Engineer: The target is glutaredoxin, with this sequence: MKVEIYGIPENVHKCYGCIEAQKLLKEKGIEYVFYPVLKEAKNDLGFEYDRPRIQELAKRARQRSLAFQYPRIFVDEKLIGGYLQLKQLIGD

The starting nanobody, numbered sequentially like the target, is: QVQLQESGGGLVQPGGSLRLSCAASGTLSDINAVGWYRQAPGKERELVASILGEPNLRYAESVEGRFTISRDNVKNTLYLQMNSLKPEDTAMYYCRDYLYDSWGQGTQVTVSS

A model of the two together, with the target as the first chain:
Amino acid sequence: MKVEIYGIPENVHKCYGCIEAQKLLKEKGIEYVFYPVLKEAKNDLGFEYDRPRIQELAKRARQRSLAFQYPRIFVDEKLIGGYLQLKQLIGD
Amino acid sequence: QVQLQESGGGLVQPGGSLRLSCAASGTLSDINAVGWYRQAPGKERELVASILGEPNLRYAESVEGRFTISRDNVKNTLYLQMNSLKPEDTAMYYCRDYLYDSWGQGTQVTVSS
Repeated sequence: MKVEIYGIPENVHKCYGCIEAQKLLKEKGIEYVFYPVLKEAKNDLGFEYDRPRIQELAKRARQRSLAFQYPRIFVDEKLIGGYLQLKQLIGD
Repeated sequence: QVQLQESGGGLVQPGGSLRLSCAASGTLSDINAVGWYRQAPGKERELVASILGEPNLRYAESVEGRFTISRDNVKNTLYLQMNSLKPEDTAMYYCRDYLYDSWGQGTQVTVSS
């Protein structure tokens, strides 16, 4: 199975679903790719958006707006949702 | 794209309170970082307060304890509650959405001397 996570890196902002999804996949021995949608930046906010990556996500999710809840998880190229959906798919 | 519209500015006495509102035309998500900036005549625009989520609240030192930023994602509205206002708070106040890199047109706050 091929797993891809669009998410928020821990060094920018704590995203419970992003952390728990990665933890679950590691516990199950499932390889995944993590695509950060934010990065640290030297500005008032302390971060900036990876807009090309968010636009890519919007195309893959067939969503016109760029406003997502995170994580967004793809399994075998299909959007399954977030952490709860991953847990339903591969959890005990 | 999101369009932002500020309201709630006006003339107030020192020690008074105002609540600024910023209405967004689009849906805001949990990762939409939003904030309030202000610009006094002859000064650079400065960050007053920003919010991404509960742990990512930021305030300028000059307003901490007096101003409160909040948001209502159902109404797509950002708020700035301003208490204990001082003449130094006189400025044009702008809201900003960082995801779409959008600014409002501003609302004037004047604290009378």

Analyst: Every structure and effect on binding here comes from computational prediction, with nothing measured.

Engineer: The first round pairs I31V in CDR1 with Y100F in CDR3. What do the original residues touch?

Analyst: Ile31 packs against the target's Ile8, Tyr49 and Tyr70, and its backbone hydrogen-bonds to Tyr49. Tyr100 only grazes the target's Ser65, Leu66 and Ala67. The pair ranks about level with the start, which stays. Valine loses the Tyr49 packing but keeps the backbone bond, and Phe100 remains peripheral.

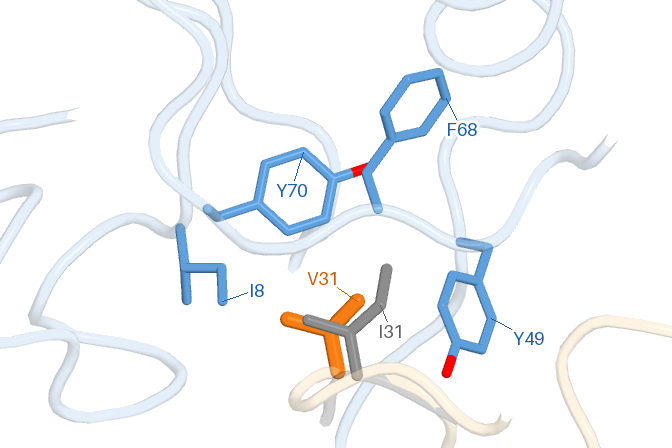
I31V near the target's Ile8, Tyr49, Phe68 and Tyr70, with the old side chain gray, the new one orange and target residues blue. In every panel, a dashed line is a polar contact in that particular model; the text counts only contacts that most of the models share.

Engineer: What about I31M, a flexible chain at that same hydrophobic patch?

Analyst: Again the ranking hardly moves, and the start is kept. Met31 finds no stable contact, but the binder's Ala33 and Tyr98 gain packing on the target's Tyr49, which may compensate.

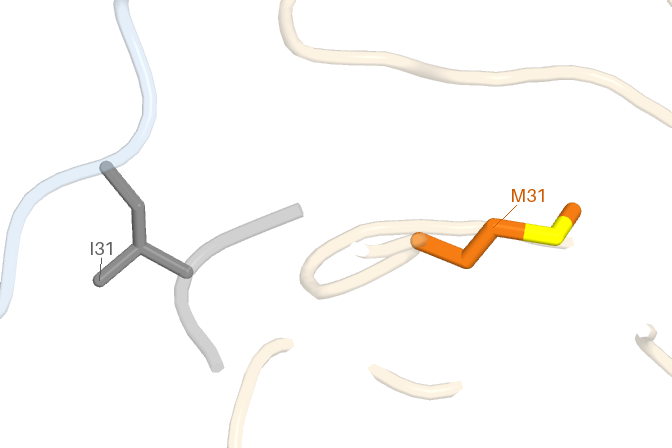
I31M, with the old binder overlaid on the new pose and no target residue near enough to draw.

Engineer: Next is L52F in CDR2, where leucine rests against the target's His13 and Phe47.

Analyst: The modelled interaction gets stronger, making this the best design so far. Phenylalanine keeps those partners and also reaches the target's Leu38. Its broad ring probably covers this largely nonpolar surface more fully.

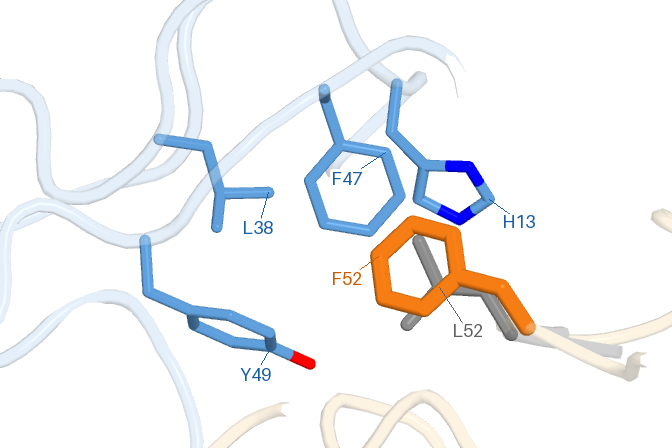
L52F with the target's His13, Leu38, Phe47 and Tyr49.

Engineer: And L99I in CDR3, on top of that?

Analyst: Leu99 packs on the target's Tyr49, Leu66 and Ala67, with a backbone hydrogen bond to Arg51. The mutation ranks worse and is dropped. Isoleucine keeps these contacts, but the pose shifts, and the binder's Ile31 loses its hold on the target's Ile8, Tyr49 and Tyr70. The cost seems to lie in that shift.

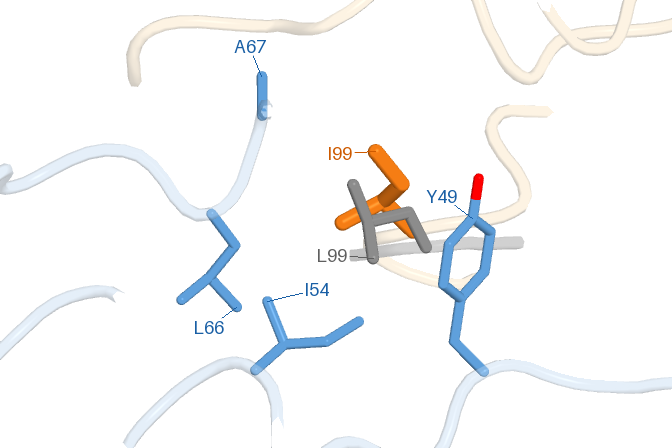
L99I among the target's Tyr49, Ile54, Leu66 and Ala67.

Engineer: How does N32G in CDR1 do together with Y98H in CDR3?

Analyst: Asn32 only brushes the target, while Tyr98 lies against its Leu45 and Tyr49 and bonds to Arg51 through the backbone. The calculation shows no real preference, so neither is kept. The smaller histidine loses Tyr49, while the binder's Ser29 and Asp30 gain hydrogen bonds to the backbone of the target's Phe68, perhaps an even trade.

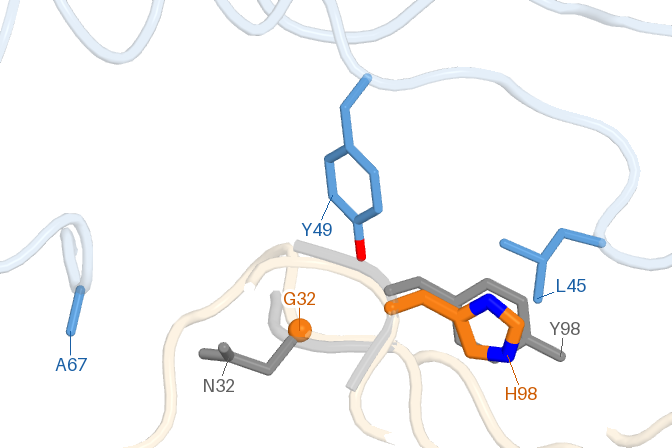
Y98H and N32G beside the target's Leu45, Tyr49 and Ala67.

Engineer: What of T27L, at a CDR1 threonine with no lasting target contact?

Analyst: It ranks much the same and is left out. Leucine merely skims the target's Ala67, probably too far out to bury much surface.

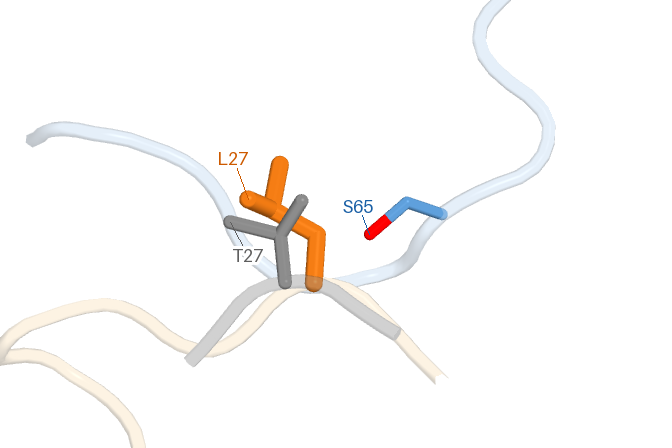
T27L near the target's Ser65.

Engineer: Now N56R in CDR2. Does the asparagine touch anything?

Analyst: Nothing consistently, in the best design so far. Arginine is favored by the calculation and is carried forward. It hydrogen-bonds to the backbone of the target's Val12 and Leu45 and packs on Phe47. Its length likely lets it reach carbonyl oxygens that asparagine cannot.

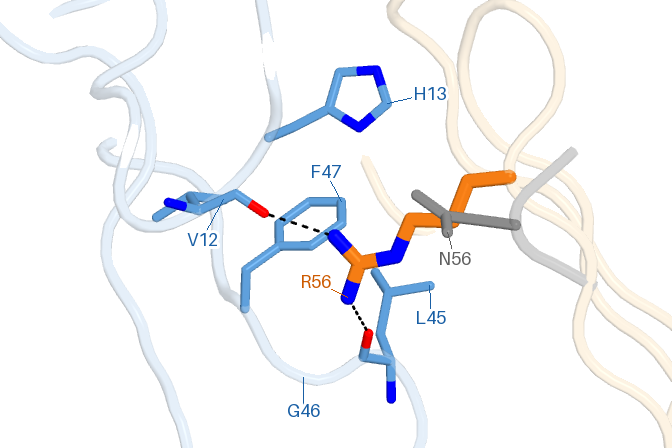
N56R with the target's Val12, His13, Leu45, Gly46 and Phe47.

Engineer: What happens with R58P in CDR2 plus Y100R?

Analyst: Arg58 hydrogen-bonds to the backbone of the target's Asp44 and Leu45. Tyr100 by now bonds to the target's Ser65 and Leu66 and packs on the latter. The pair ranks far worse and is discarded, with no reliable pose predicted. Proline cannot donate hydrogen bonds, and arginine would put a positive charge near the target's Arg51, so either could be responsible.

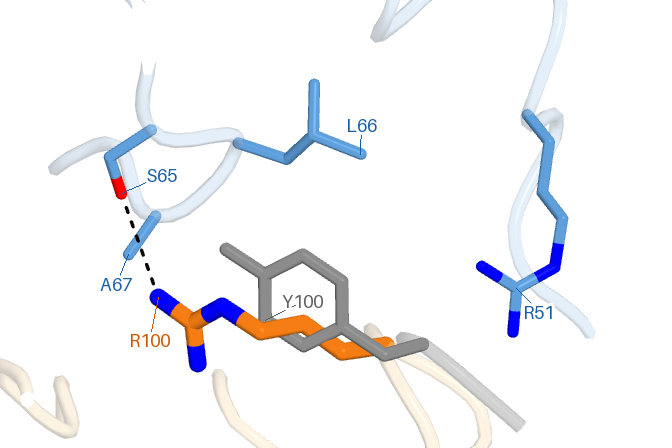
Y100R with the target's Arg51, Ser65, Leu66 and Ala67.

Engineer: Then comes I31F. Where does the isoleucine sit at this stage?

Analyst: Against the target's Ile8, Ala67 and Tyr70, with its backbone bonded to Tyr49. The mutation is expected to help, and it joins the best design so far. Phenylalanine keeps that bond and packs on the target's Ile8, Val37, Leu38, Tyr49, Ile54 and Tyr70. A large, rigid ring seems to fill this hydrophobic pocket better than the aliphatic chains do.

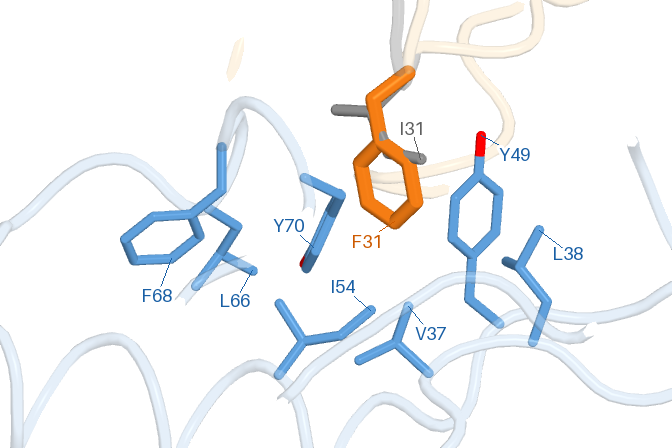
I31F amid the target's Val37, Leu38, Tyr49, Ile54, Leu66, Phe68 and Tyr70.

Engineer: And A33V in CDR1? Alanine packs on the target's Leu45 and Tyr49, with a backbone bond to Tyr49.

Analyst: The modelled interaction gets much weaker, so alanine stays. Valine keeps those contacts and adds the target's Phe47, so the contacts alone do not explain it. A branched side chain may crowd a tight spot.

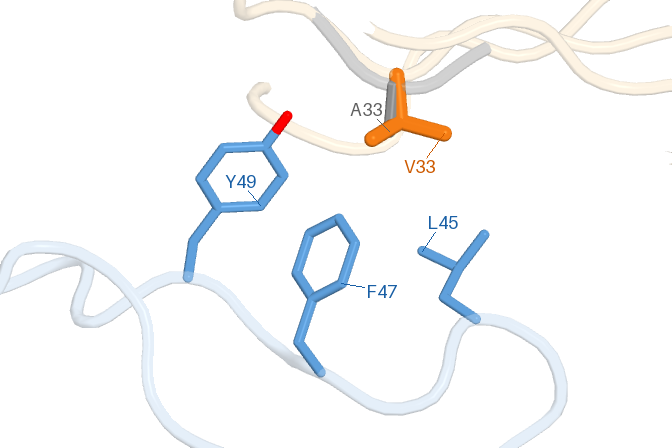
A33V against the target's Leu45, Phe47 and Tyr49.

Engineer: What about S50G in CDR2, where serine only lightly touches the target's Leu45?

Analyst: That is disfavored, and serine is retained. Glycine has no stable contact, the binder's Phe52 slips off the target's His13 and Leu38, and framework Tyr37 loses its hydrogen bond to the target's Asp44. Serine may help position its neighbors.

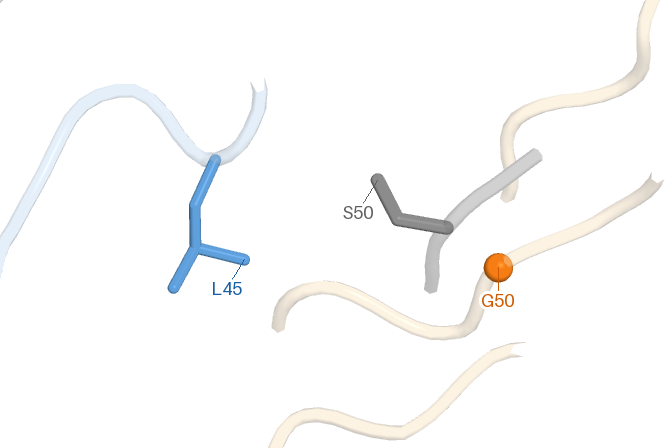
S50G near the target's Leu45.

Engineer: The next round combines R58K with L99I.

Analyst: Arg58 now sits only loosely by the target's Asp44, Leu45 and Gly46. Leu99 packs on the target's Tyr49 and Leu66 and keeps its backbone bond to Arg51. Together the mutations rank better, and both are adopted. Lysine hydrogen-bonds to the Asp44 backbone, while isoleucine preserves leucine's contacts. Since L99I was disfavored earlier, lysine is a tempting explanation, but the surrounding design has changed too, so neither can take the credit.

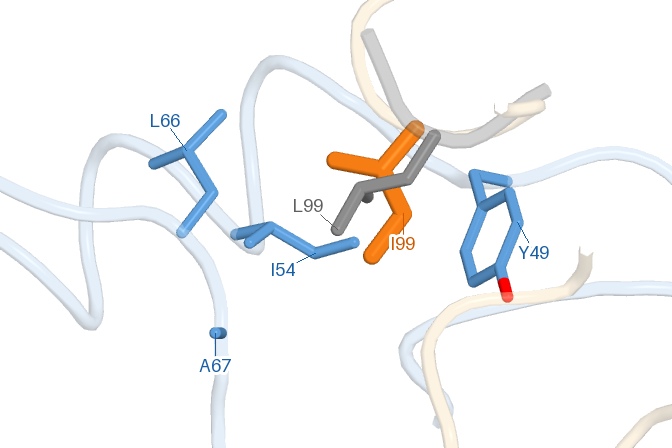
L99I with the target's Tyr49, Ile54, Leu66 and Ala67.

Engineer: How about A33V alongside S50E?

Analyst: Ala33 lies against the target's Leu45, Phe47 and Tyr49, and Ser50 just brushes Leu45. The calculation strongly disfavors the pair, and it is set aside. Both positions keep their contacts, but the binder's Tyr37 lets go of the target's Asp44. Valine could account for the drop, as it did alone, though glutamate might also repel that aspartate.

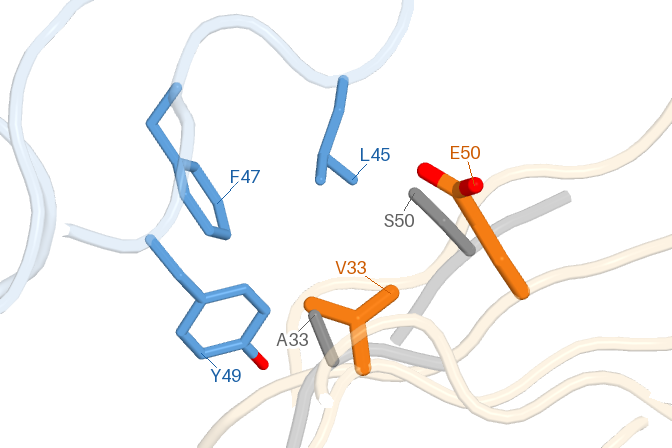
A33V and S50E by the target's Leu45, Phe47 and Tyr49.

Engineer: Now S29T in CDR1 with Y98W. Serine hydrogen-bonds to the backbone of the target's Phe68, and tyrosine packs on its Leu45 and Tyr49.

Analyst: The modelled interaction strengthens, and both enter the best design so far. Threonine keeps the bond and adds packing on the target's Ala67, Phe68 and Gln69. Tryptophan covers the same partners as tyrosine with a larger ring. Either may bury more surface, and their effects cannot be separated.

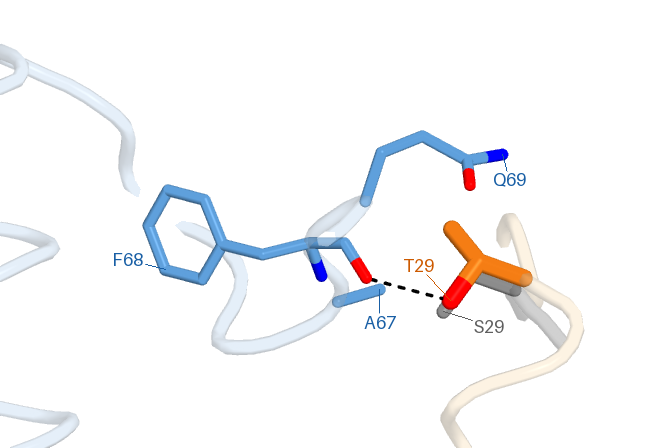
S29T beside the target's Ala67, Phe68 and Gln69.

Engineer: What if F31V comes with A33L?

Analyst: Phe31 currently packs on the target's Ile8, Cys15, Gln69 and Tyr70, and Ala33 on its Leu45 and Tyr49. Both bond to Tyr49 through their backbones. This ranks far worse, yields no dependable pose and is rejected. It plausibly underfills the pocket at 31 while overfilling the space at 33.

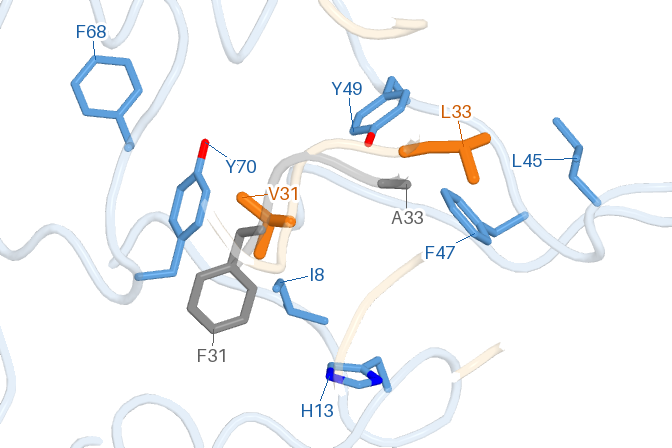
F31V and A33L with the target's Ile8, His13, Leu45, Phe47, Tyr49, Phe68 and Tyr70.

Engineer: And N32K with Y100F? Asn32 grazes the target's Tyr49 and Ala67, while Tyr100 packs on its Leu66 and hydrogen-bonds to that backbone.

Analyst: These are expected to hurt badly, so neither stays. The binder has no trustworthy placement. Phenylalanine lacks the hydroxyl for that bond, and lysine may fit poorly beside the packed CDR1 residues. Y100F was tolerated in the first round, but Tyr100 had no such bond then, so the cause remains open.

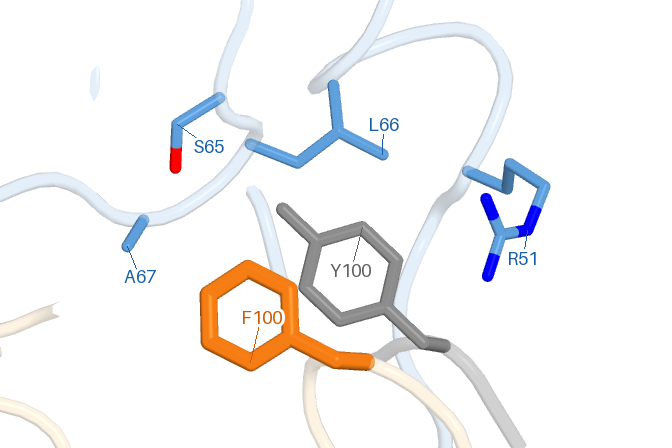
Y100F with the target's Arg51, Ser65, Leu66 and Ala67.

Engineer: What does D101Y do in CDR3, where aspartate only just reaches the target's Arg51?

Analyst: The ranking is essentially unchanged, and aspartate stays. Tyrosine is equally marginal there, suggesting that the charge pairing contributes little.

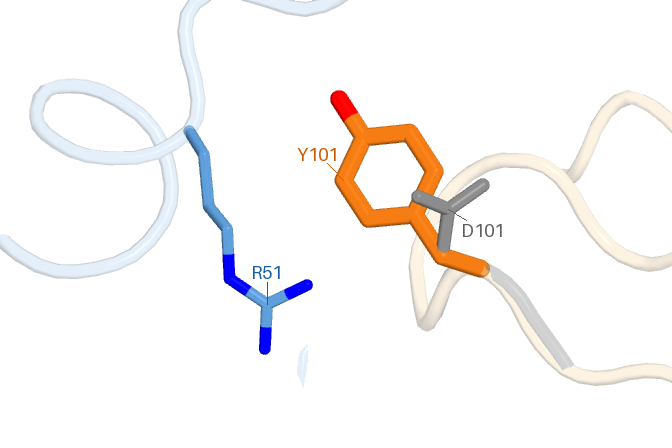
D101Y near the target's Arg51.

Engineer: Which design comes out best overall?

Analyst: The one carrying S29T, I31F, L52F, N56R, R58K, Y98W and L99I. It ranks far better than the start, with a confidently predicted interface. Its sequence is: QVQLQESGGGLVQPGGSLRLSCAASGTLTDFNAVGWYRQAPGKERELVASIFGEPRLKYAESVEGRFTISRDNVKNTLYLQMNSLKPEDTAMYYCRDWIYDSWGQGTQVTVSS

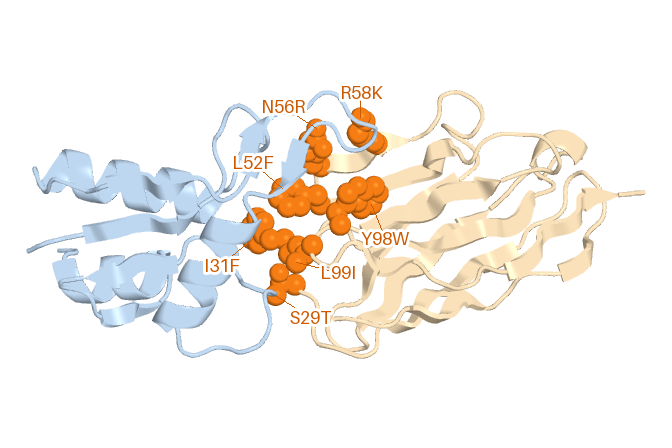
The final complex, with the target pale blue, the binder pale orange and side chains that differ from the start as orange spheres.

Engineer: So what does this target want from a binder?

Analyst: The predictions favor aromatic rings on its hydrophobic patches: Phe31 against the target's Ile8 and Tyr70, and Phe52 against its His13, Leu38 and Phe47. They also favor a long donor, Arg56, reaching the backbone of the target's Val12 and Leu45. Each of these helps as a single mutation.

The target's Tyr49 is central, taking backbone hydrogen bonds from binder positions 31 and 33 and packing from Trp98 and Ile99. Around it, the binder's Thr29, Lys58 and Tyr100 bond to target loop backbones, and Tyr37 holds the target's Asp44. Thr29, Lys58, Trp98 and Ile99 are favored only as parts of pairs.

The calculations argue against anything larger than alanine at 33 and against replacing Ser50. Removing the donors at 58 or 100 looks risky, though that evidence comes from paired mutations. Bigger side chains at the peripheral positions 27 and 101 bring no predicted gain.